# Designing a minibinder against YAE1

The target is protein YAE1 from *Yarrowia lipolytica*.

Target sequence: MSDIWDDEEVRETPSEITRVKRDHSQAGYLAGVTKAKDESLQEGFNAGYPIGGQLGLSIGRIFGYLQGKGLVEEEKQARKELSSTRIFDRQYWTTDAAPTYEGVHPLVKQWENKIDVMKRE

Starting binder sequence: MEKIKKILVVAAALHVALEMRDMGYSEEEIIKAAKEFAKKLAEELGVEEELEDPLEAVEEFLKEDELSEERVEEYLEKFAEKLEKNQ

Co-folded model of the target and the binder:
């Protein structure tokens, strides 16, 4: 199944990116999601929808960054570590499809931290 | 769990698009990357049949000019509401 992710024709970093990203960074988006999680999200919604959305946005942030920067080896590693089998492993989910963890999924958080370090460089 | 996976795929596709827009990719490149990413993820999660029409709608959304974090969040809320009503 991972053969689909092996796209050897996607290889280069777009040359114009750094000029465009100067002032309207992802910081505003991250702050909004993070603040909702810190302050009131747990009180409002416990169904599956906030969890799926947050998890998806985090995953899309990781892979969007890796693909956009042309970080092919890192993307291959992320696909292995964030596979559906690992993300939905029973250790992370109750029988009622609720997370057993608090905050961001542990495996996803590791990759978000990696992305944050890369962006500071 | 199936609803979580559907929302996850749509949310991930939209954020891939946001990241690539912020990097200066063209609209065509953004749509192609987000669509391919979403299809592969939907297949891996076992929800590809249920997401064929929704992902075409996401493609149409991405073709509109004003892609932003705020519009993505609005889109996800509406998508999640549709999933509840169409159970």
């Amino acid at each position: 199944m991972s053969d689909i992710w092996d796209d050897e024709e996607v290889r280069e970093t777009p040359s114009e990116i750094t000029r465009v990203k100067r002032d309207h960074s992802q910081a505003g988006y991250l702050a909004g999601v993070t603040k909702a999680k810190d302050e009131s999200l747990q009180e409002g919604f416990n169904a599956g929808y906030p969890i799926g959305g947050q998890l998806g946005l985090s995953i899309g942030r990781i892979f969007g960054y890796l693909q956009g920067k042309g970080l092919v080896e890192e993307e291959k590693q992320a696909r292995k570590e964030l596979s559906s089998t690992r993300i939905f492993d029973r250790q992370y989910w109750t029988t009622d499809a609720a997370p057993t963890y608090e905050g961001v999924h542990p495996l996803v958080k590791q990759w978000e931290n990696k992305i944050d370090v890369m962006k500071r460089e | 769990m199936e609803k979580i996976k559907k929302i996850l795929v749509v949310a991930a596709a939209l954020h891939v698009a946001l990241e690539m827009r912020d990097m200066g990719y063209s609209e065509e490149e953004i749509i192609k990357a987000a669509k391919e990413f979403a299809k592969k993820l939907a297949e891996e999660l076992g929800v590809e049949e249920e997401l064929e029409d929704p992902l075409e709608a996401v493609e149409e959304f991405l073709k509109e000019d004003e892609l932003s974090e705020e519009r993505v969040e609005e889109y996800l809320e509406k998508f999640a509401e549709k999933l509840e009503k169409n159970q």

All structures and binding effects described here are computed, so however reasonable they seem, none is a measurement.

## The central helix and its surroundings

Problem 1: Binder Glu19, on helix 1, rests against target Arg61 and Gly64. What does E19S do?

Solution: Predicted affinity holds about level, and the starting design remains the parent sequence. Ser19 reaches target Gly64 but not Arg61, suggesting that this arginine contact adds little, although new contacts from binder helix 4 may compensate.

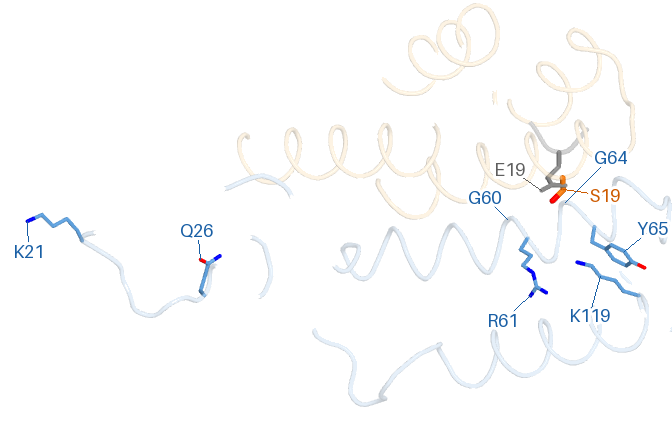
E19S near target Arg61 and Gly64, with the old side chain gray, the new one orange and target residues blue. Here and below, any dashes link polar atoms that lie close in one sampled model; only those that persist from model to model count as bonds in the text.

Problem 2: Binder Glu69, on helix 4, has no lasting contact with the target. How does E69Y fare?

Solution: It scores below the parent sequence and is dropped. Tyr69 meets target Lys21 and Ser25, but binder Arg21 now lies near that same lysine. Repulsion between the positive charges may outweigh the added packing.

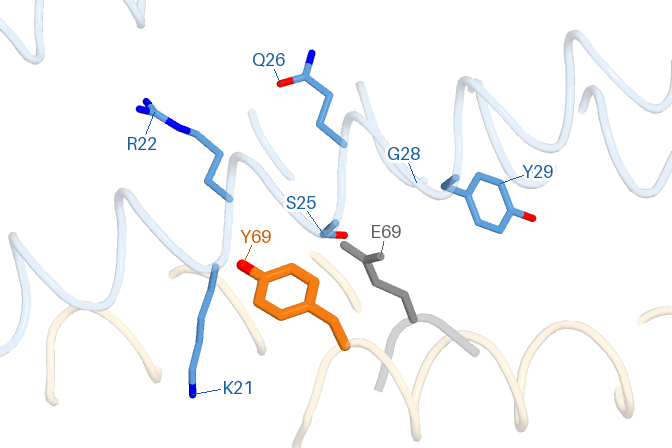
E69Y beside target Lys21 and Ser25.

Problem 3: Binder His15, on helix 1, lies against target Leu57, Gly60 and Arg61 and hydrogen-bonds to the Leu57 backbone. What follows from H15Q?

Solution: Predicted affinity rises, and H15Q enters the parent sequence. The pose shifts, and Gln15 keeps the same neighbours without the hydrogen bond. The backbone bond from binder Ala12 to target Gly56 also goes. Flexible glutamine may fit more easily than a ring, but the contacts do not explain the gain.

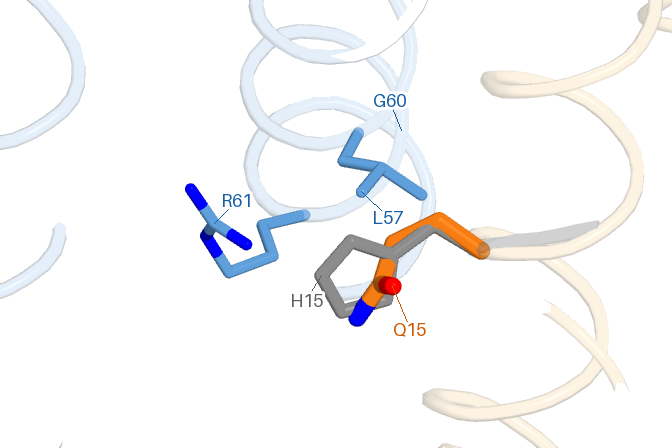
H15Q with target Leu57, Gly60 and Arg61, the old binder overlaid on the new pose.

Problem 4: Binder Ala12, on helix 1, sits against target Gly56. What is the effect of A12Q?

Solution: The change is predicted to impair binding slightly and is not kept. Gln12 extends to target Ile59 and Gly60, while binder Met1 and Leu8 lose contacts. A longer side chain probably disturbs the close fit between the helices.

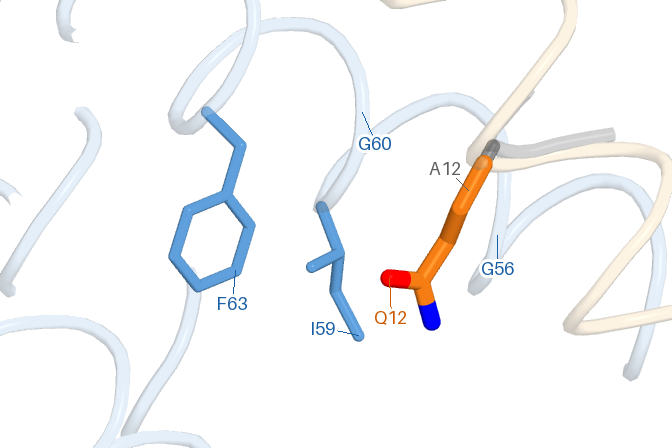
A12Q facing target Gly56, Ile59 and Gly60.

Problem 5: Binder Ala11 touches target Gly53, Gly56 and Leu57, and binder Gln15 touches target Leu57, Gly60 and Arg61. In the binder's loops, Tyr25 rests on target Gly68 and bonds to its backbone, while Asp65 has no stable partner. How do A11G, Q15E, Y25K and D65P fare together?

Solution: The variant is expected to be a weaker binder and is set aside. Binder Glu15 and Glu69 form salt bridges with target Arg61, and binder Lys25 keeps the tyrosine's contacts. However, binder Gly11 only grazes the target, and binder Leu76 leaves target Leu57. Glycine may cost packing and helix stability, though no single change can be blamed.

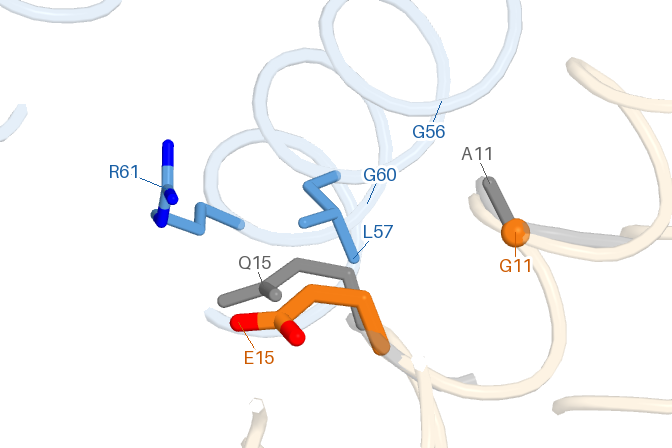
Q15E and A11G near target Gly56, Leu57 and Arg61, the old binder overlaid on the new pose.

## Around target Tyr49 and Phe88

Problem 6: Binder Ala80, on helix 4, contacts target Tyr49. What happens with A80W?

Solution: It scores about the same as the parent sequence, which stays. Trp80 still meets only target Tyr49, so the large ring seems to find little extra surface to cover.

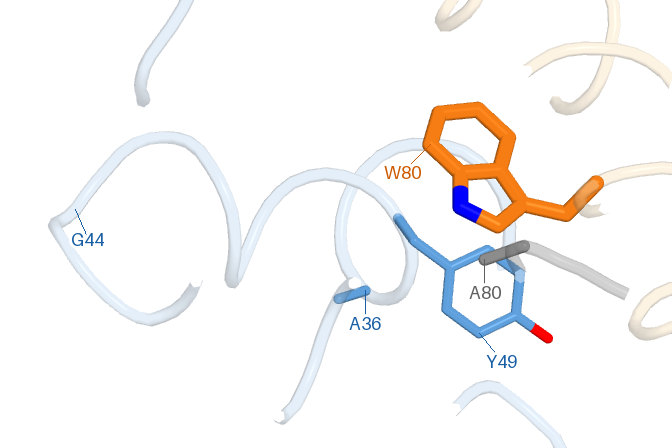
A80W beside target Tyr49.

Problem 7: Binder Lys5, early in helix 1, leans on target Phe88. How does K5Y compare?

Solution: Predicted affinity falls sharply, and the change is discarded. The binder adopts a different pose, with Tyr5 against target Trp5 and hydrogen-bonded to its backbone. The ring may fit poorly in the original arrangement.

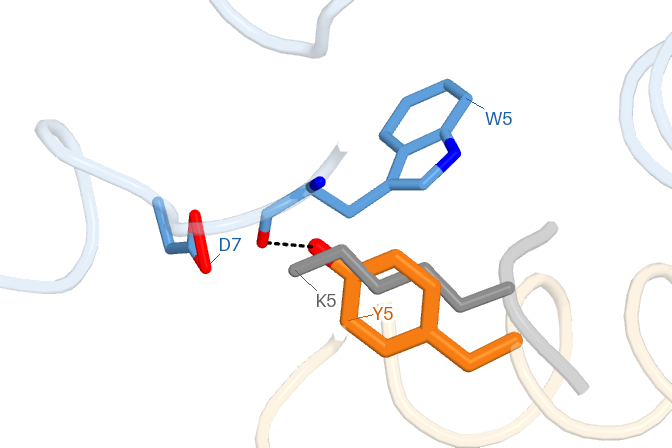
K5Y with target Trp5 and Asp7, the old binder overlaid on the new pose.

Problem 8: Binder Lys5 meets target Phe88, and binder Ala11 meets target Gly53, Gly56 and Leu57. On binder helix 4, Glu77 touches target Tyr49 and Glu84 skims target Asn46 and Ala47. What do K5I, A11Q, E77Q and E84T do together?

Solution: They score far below the parent sequence and are dropped. Ile5 retains target Phe88, Gln11 adds target Tyr29, Gln77 hydrogen-bonds to target Tyr49 and Thr84 reaches target Phe45. Yet the pose shifts, parting binder Leu8 from target Phe88 and binder Glu44 from target Ser84. Crowding at position 11 is a plausible cause, but it is not tested alone.

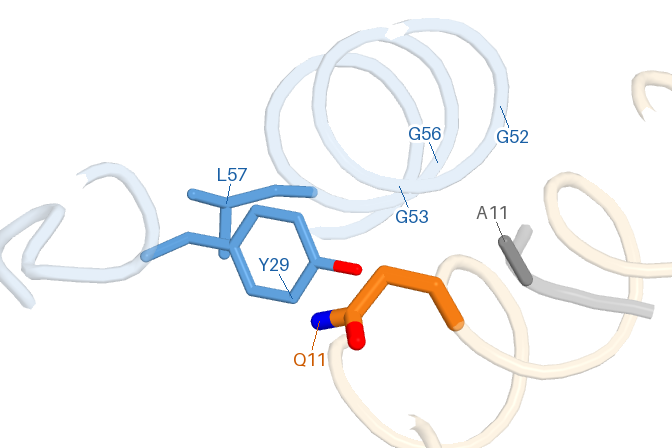
A11Q among target Tyr29, Gly53, Gly56 and Leu57.

Problem 9: Binder Leu8 nestles among target Leu55, Gly56, Ile59 and Phe88. Of the binder's glutamates, Glu19 touches target Arg61 and Gly64, Glu69 has no regular partner, and Glu73 forms a salt bridge with target Lys37. What comes of L8T, E19W, E69F and E73Y?

Solution: The set is predicted to impair binding severely and is rejected. The binder cannot be placed reliably, so its new contacts are unknown. Losing a well-enclosed leucine could matter, as could adding the bulky rings.

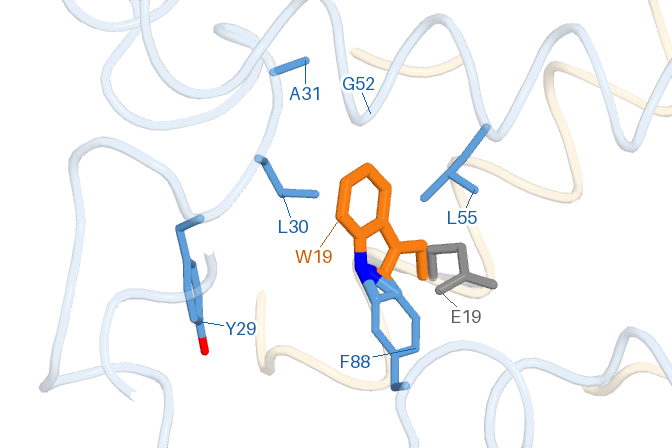
E19W with target Tyr29, Leu55 and Phe88, the old binder overlaid on the new pose.

Problem 10: Binder Leu45, on helix 2, lies against target Ser84 and Phe88. What does L45F bring?

Solution: It scores slightly above the parent sequence and is carried forward. Binder Phe45 keeps both partners, and in the shifted pose binder Val16 gains target Phe63. An aromatic ring may cover target Phe88 a little better than leucine does.

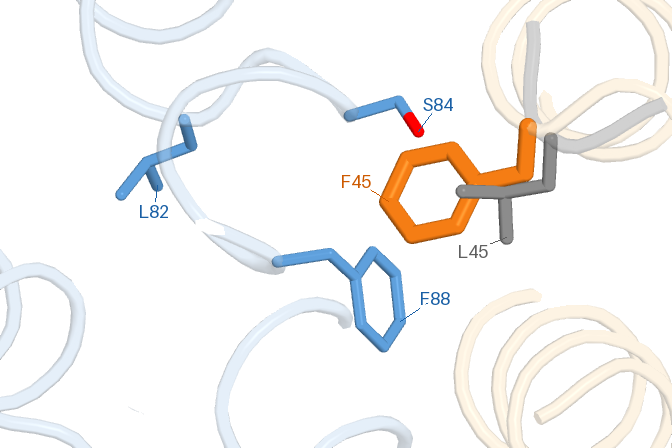
L45F near target Leu82, Ser84 and Phe88.

## Along the glycine-rich face and its edges

Problem 11: Binder Glu44, on helix 2, touches target Ser83 and Ser84 and hydrogen-bonds to the Ser84 backbone. How does E44D fare?

Solution: Predicted affinity hardly moves, so the parent sequence stands. The shorter Asp44 loses the packing but keeps the hydrogen bond as the pose shifts, which may be why either acid serves.

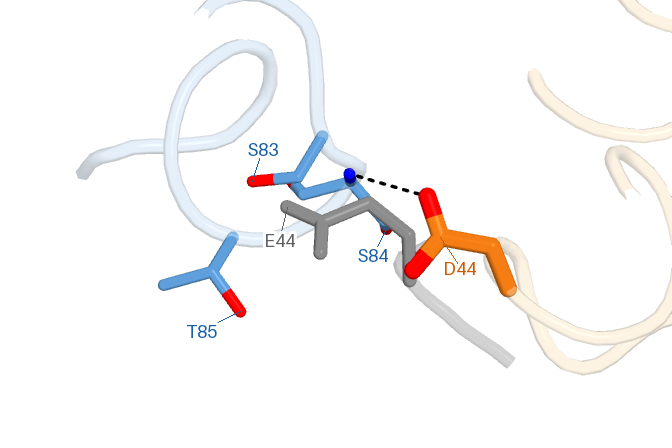
E44D beside target Ser83, Ser84 and Thr85.

Problem 12: In the current parent sequence, binder Ala12 sits on target Gly56, their backbones hydrogen-bonded. What is the effect of A12Y?

Solution: This variant is expected to be a much weaker binder, and alanine stays. Tyr12 spreads over target Gly56, Ile59, Gly60 and Phe63, but the backbone bond disappears. Binder Leu8 loses target Gly56 and Ile59, and binder Val16 loses target Phe63. As in round 4, added bulk seems to displace neighbouring side chains from a surface with little room.

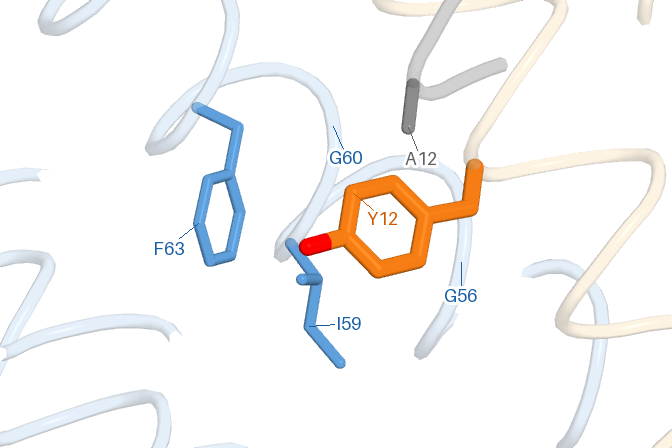
A12Y against target Gly56, Ile59, Gly60 and Phe63.

Problem 13: Binder Ile7, on helix 1, contacts target Tyr49 and Gly52, and binder Ala33, on helix 2, brushes target Gln67. Binder Leu41 and Glu73 have no consistent partners in this pose. What follows from I7M, A33K, L41I and E73M?

Solution: The combination scores about level with the parent sequence and is not adopted. Met7 adds target Gly53, Met73 reaches target Leu57, Ile41 grazes target Ile59, and Lys33 makes no lasting contact. These effects may be small or may cancel.

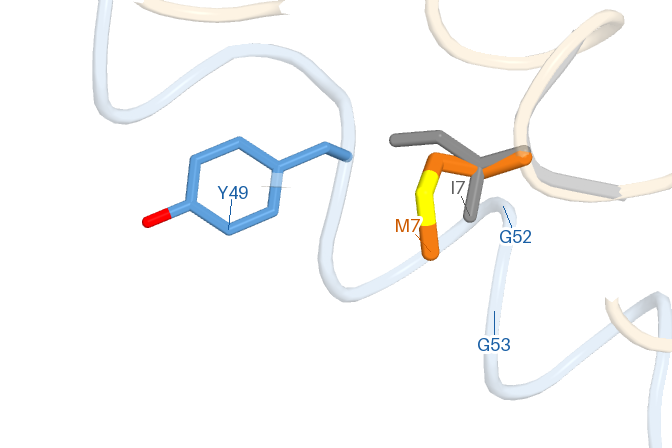
I7M near target Tyr49, Gly52 and Gly53, the old binder overlaid on the new pose.

Problem 14: Binder Tyr25, in the loop after helix 1, covers target Gly68 and hydrogen-bonds to its backbone. What happens with Y25Q?

Solution: Predicted affinity falls, so tyrosine is retained. Gln25 keeps the hydrogen bond but not the packing, and binder Ala11 loses target Gly53 as the pose shifts. The flat ring probably contributes by lying over the exposed glycine backbone.

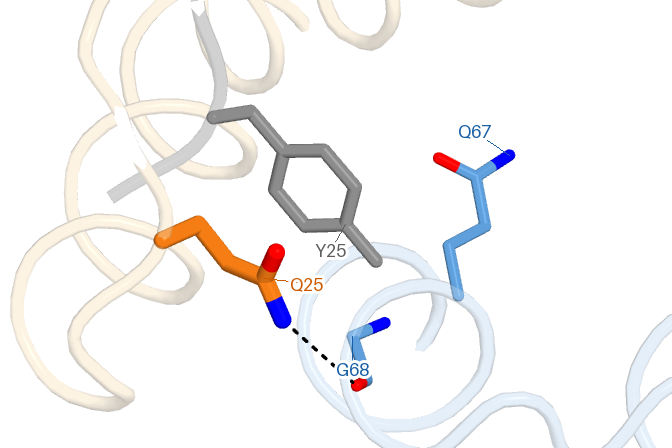
Y25Q beside target Gln67 and Gly68.

Problem 15: On binder helix 2, Lys40 lies near target Arg79, while Glu44 touches target Ser83 and Ser84 and bonds to the latter's backbone. Binder Lys3 and Asp53 have no stable target contacts. How do K3M, K40E, E44D and D53E fare?

Solution: Together they are predicted to improve binding, and all join the parent sequence. Glu40 forms a salt bridge with target Arg79, Asp44 keeps the earlier contacts, and Met3 and Glu53 remain unengaged. Turning repulsion into attraction is a likely explanation, especially as E44D alone is neutral in round 11, but K40E is never isolated.

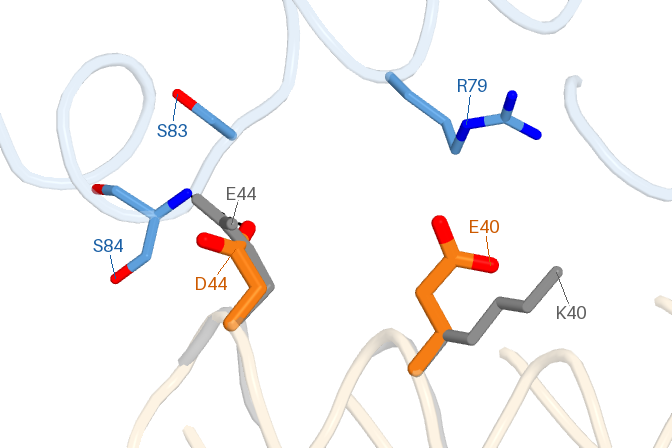
E44D and K40E with target Arg79, Ser83 and Ser84, the old binder overlaid on the new pose.

## The flanks of the interface

Problem 16: Binder Ile7 still rests on target Tyr49 and Gly52. What does I7M do alone?

Solution: Predicted affinity is essentially unchanged, and isoleucine stays. Met7 trades target Tyr49 for Pro50 and Gly53, while binder Ala12 loses its backbone bond to target Gly56. In line with round 13, the site appears to accept either hydrophobic side chain.

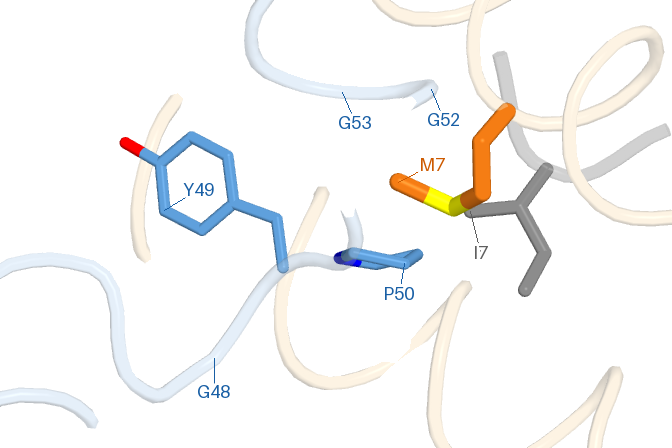
I7M alongside target Tyr49, Pro50, Gly52 and Gly53.

Problem 17: Binder Asp44 touches target Ser83 and Ser84, bonding to the Ser84 backbone, whereas binder Met3, Asp22 and Lys35 lack persistent target contacts. What comes of M3R, D22E, K35F and D44E?

Solution: The variant scores slightly below the parent sequence and is left behind. Glu44 makes the same contacts as the aspartate, and the other new residues find no partners. The pose shifts, but the contacts offer no clear reason for the decline.

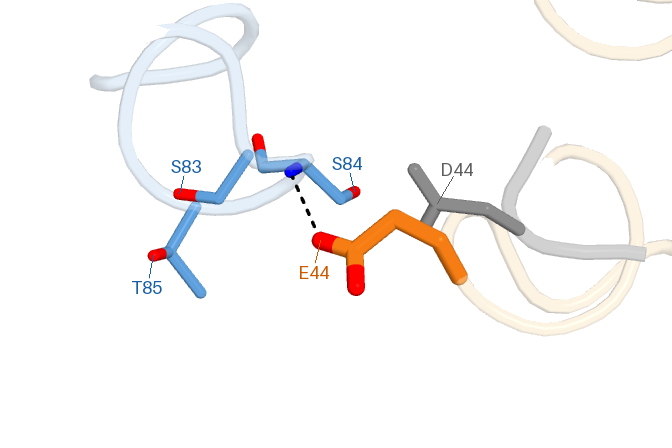
D44E next to target Ser83, Ser84 and Thr85.

Problem 18: Binder Glu73, on helix 4, now lies against target Tyr29. How does E73M compare?

Solution: It is expected to bind about as well as the parent sequence, which is kept. Met73 holds target Tyr29 and adds target Leu57, suggesting that extra hydrophobic contact on this flank is worth little.

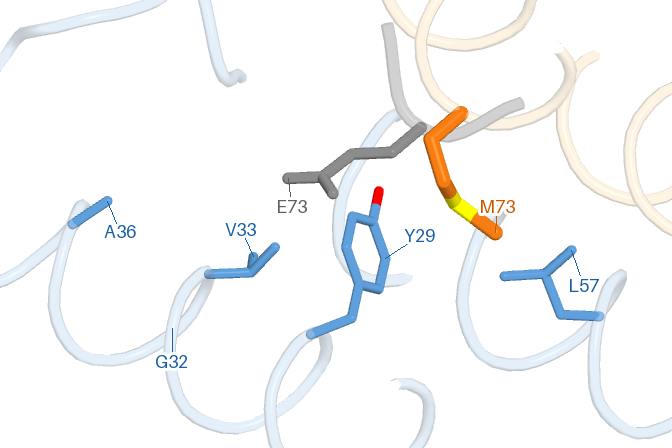
E73M near target Tyr29 and Leu57.

## What the YAE1 surface favors

The best design carries K3M, H15Q, K40E, E44D, L45F and D53E. It scores far above the starting design, and its interface is predicted with confidence.

Final binder sequence: MEMIKKILVVAAALQVALEMRDMGYSEEEIIKAAKEFAKELAEDFGVEEELEEPLEAVEEFLKEDELSEERVEEYLEKFAEKLEKNQ

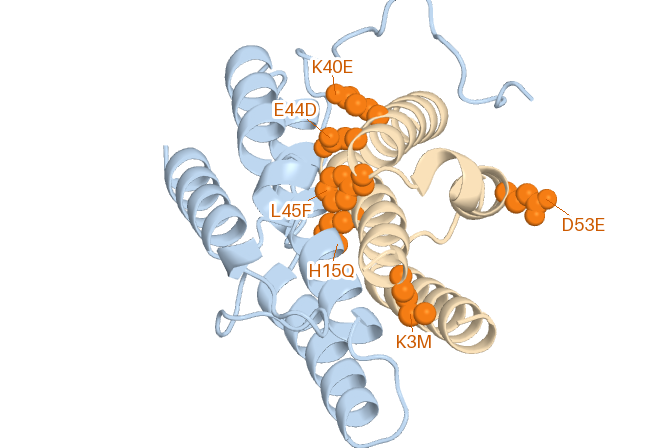
The final complex, with the target pale blue, the binder pale orange and side chains that differ from the start as orange spheres.

The predictions favor a binder helix lying close along the target's glycine-rich face, from Gly52 to Gly68. Glycines have no side chains and allow a close approach, which appears to suit the binder's small Ala11 and Ala12. Around them, hydrophobic binder Leu8 meets target Leu55 and Ile59, and binder Val16 and Phe37 meet target Phe63. Glutamine is preferred to histidine at binder position 15, and tyrosine to glutamine at position 25, over target Gly68.

Binder Met1, Ile4, Lys5 and Phe45 surround target Phe88, with phenylalanine slightly favored over leucine at position 45. An acid at binder position 40 complements target Arg79, though its support comes from a combined change, and either acid at position 44 can bond to the backbone of target Ser84.

The predictions argue against bulk at binder position 12, against tyrosine at positions 5 and 69 and, less certainly, against replacing Leu8 or Ala11. The single changes tried at binder positions 7, 19, 73 and 80 make little difference. Preserving the close fit of the central helix appears to matter more than adding contacts on its flanks.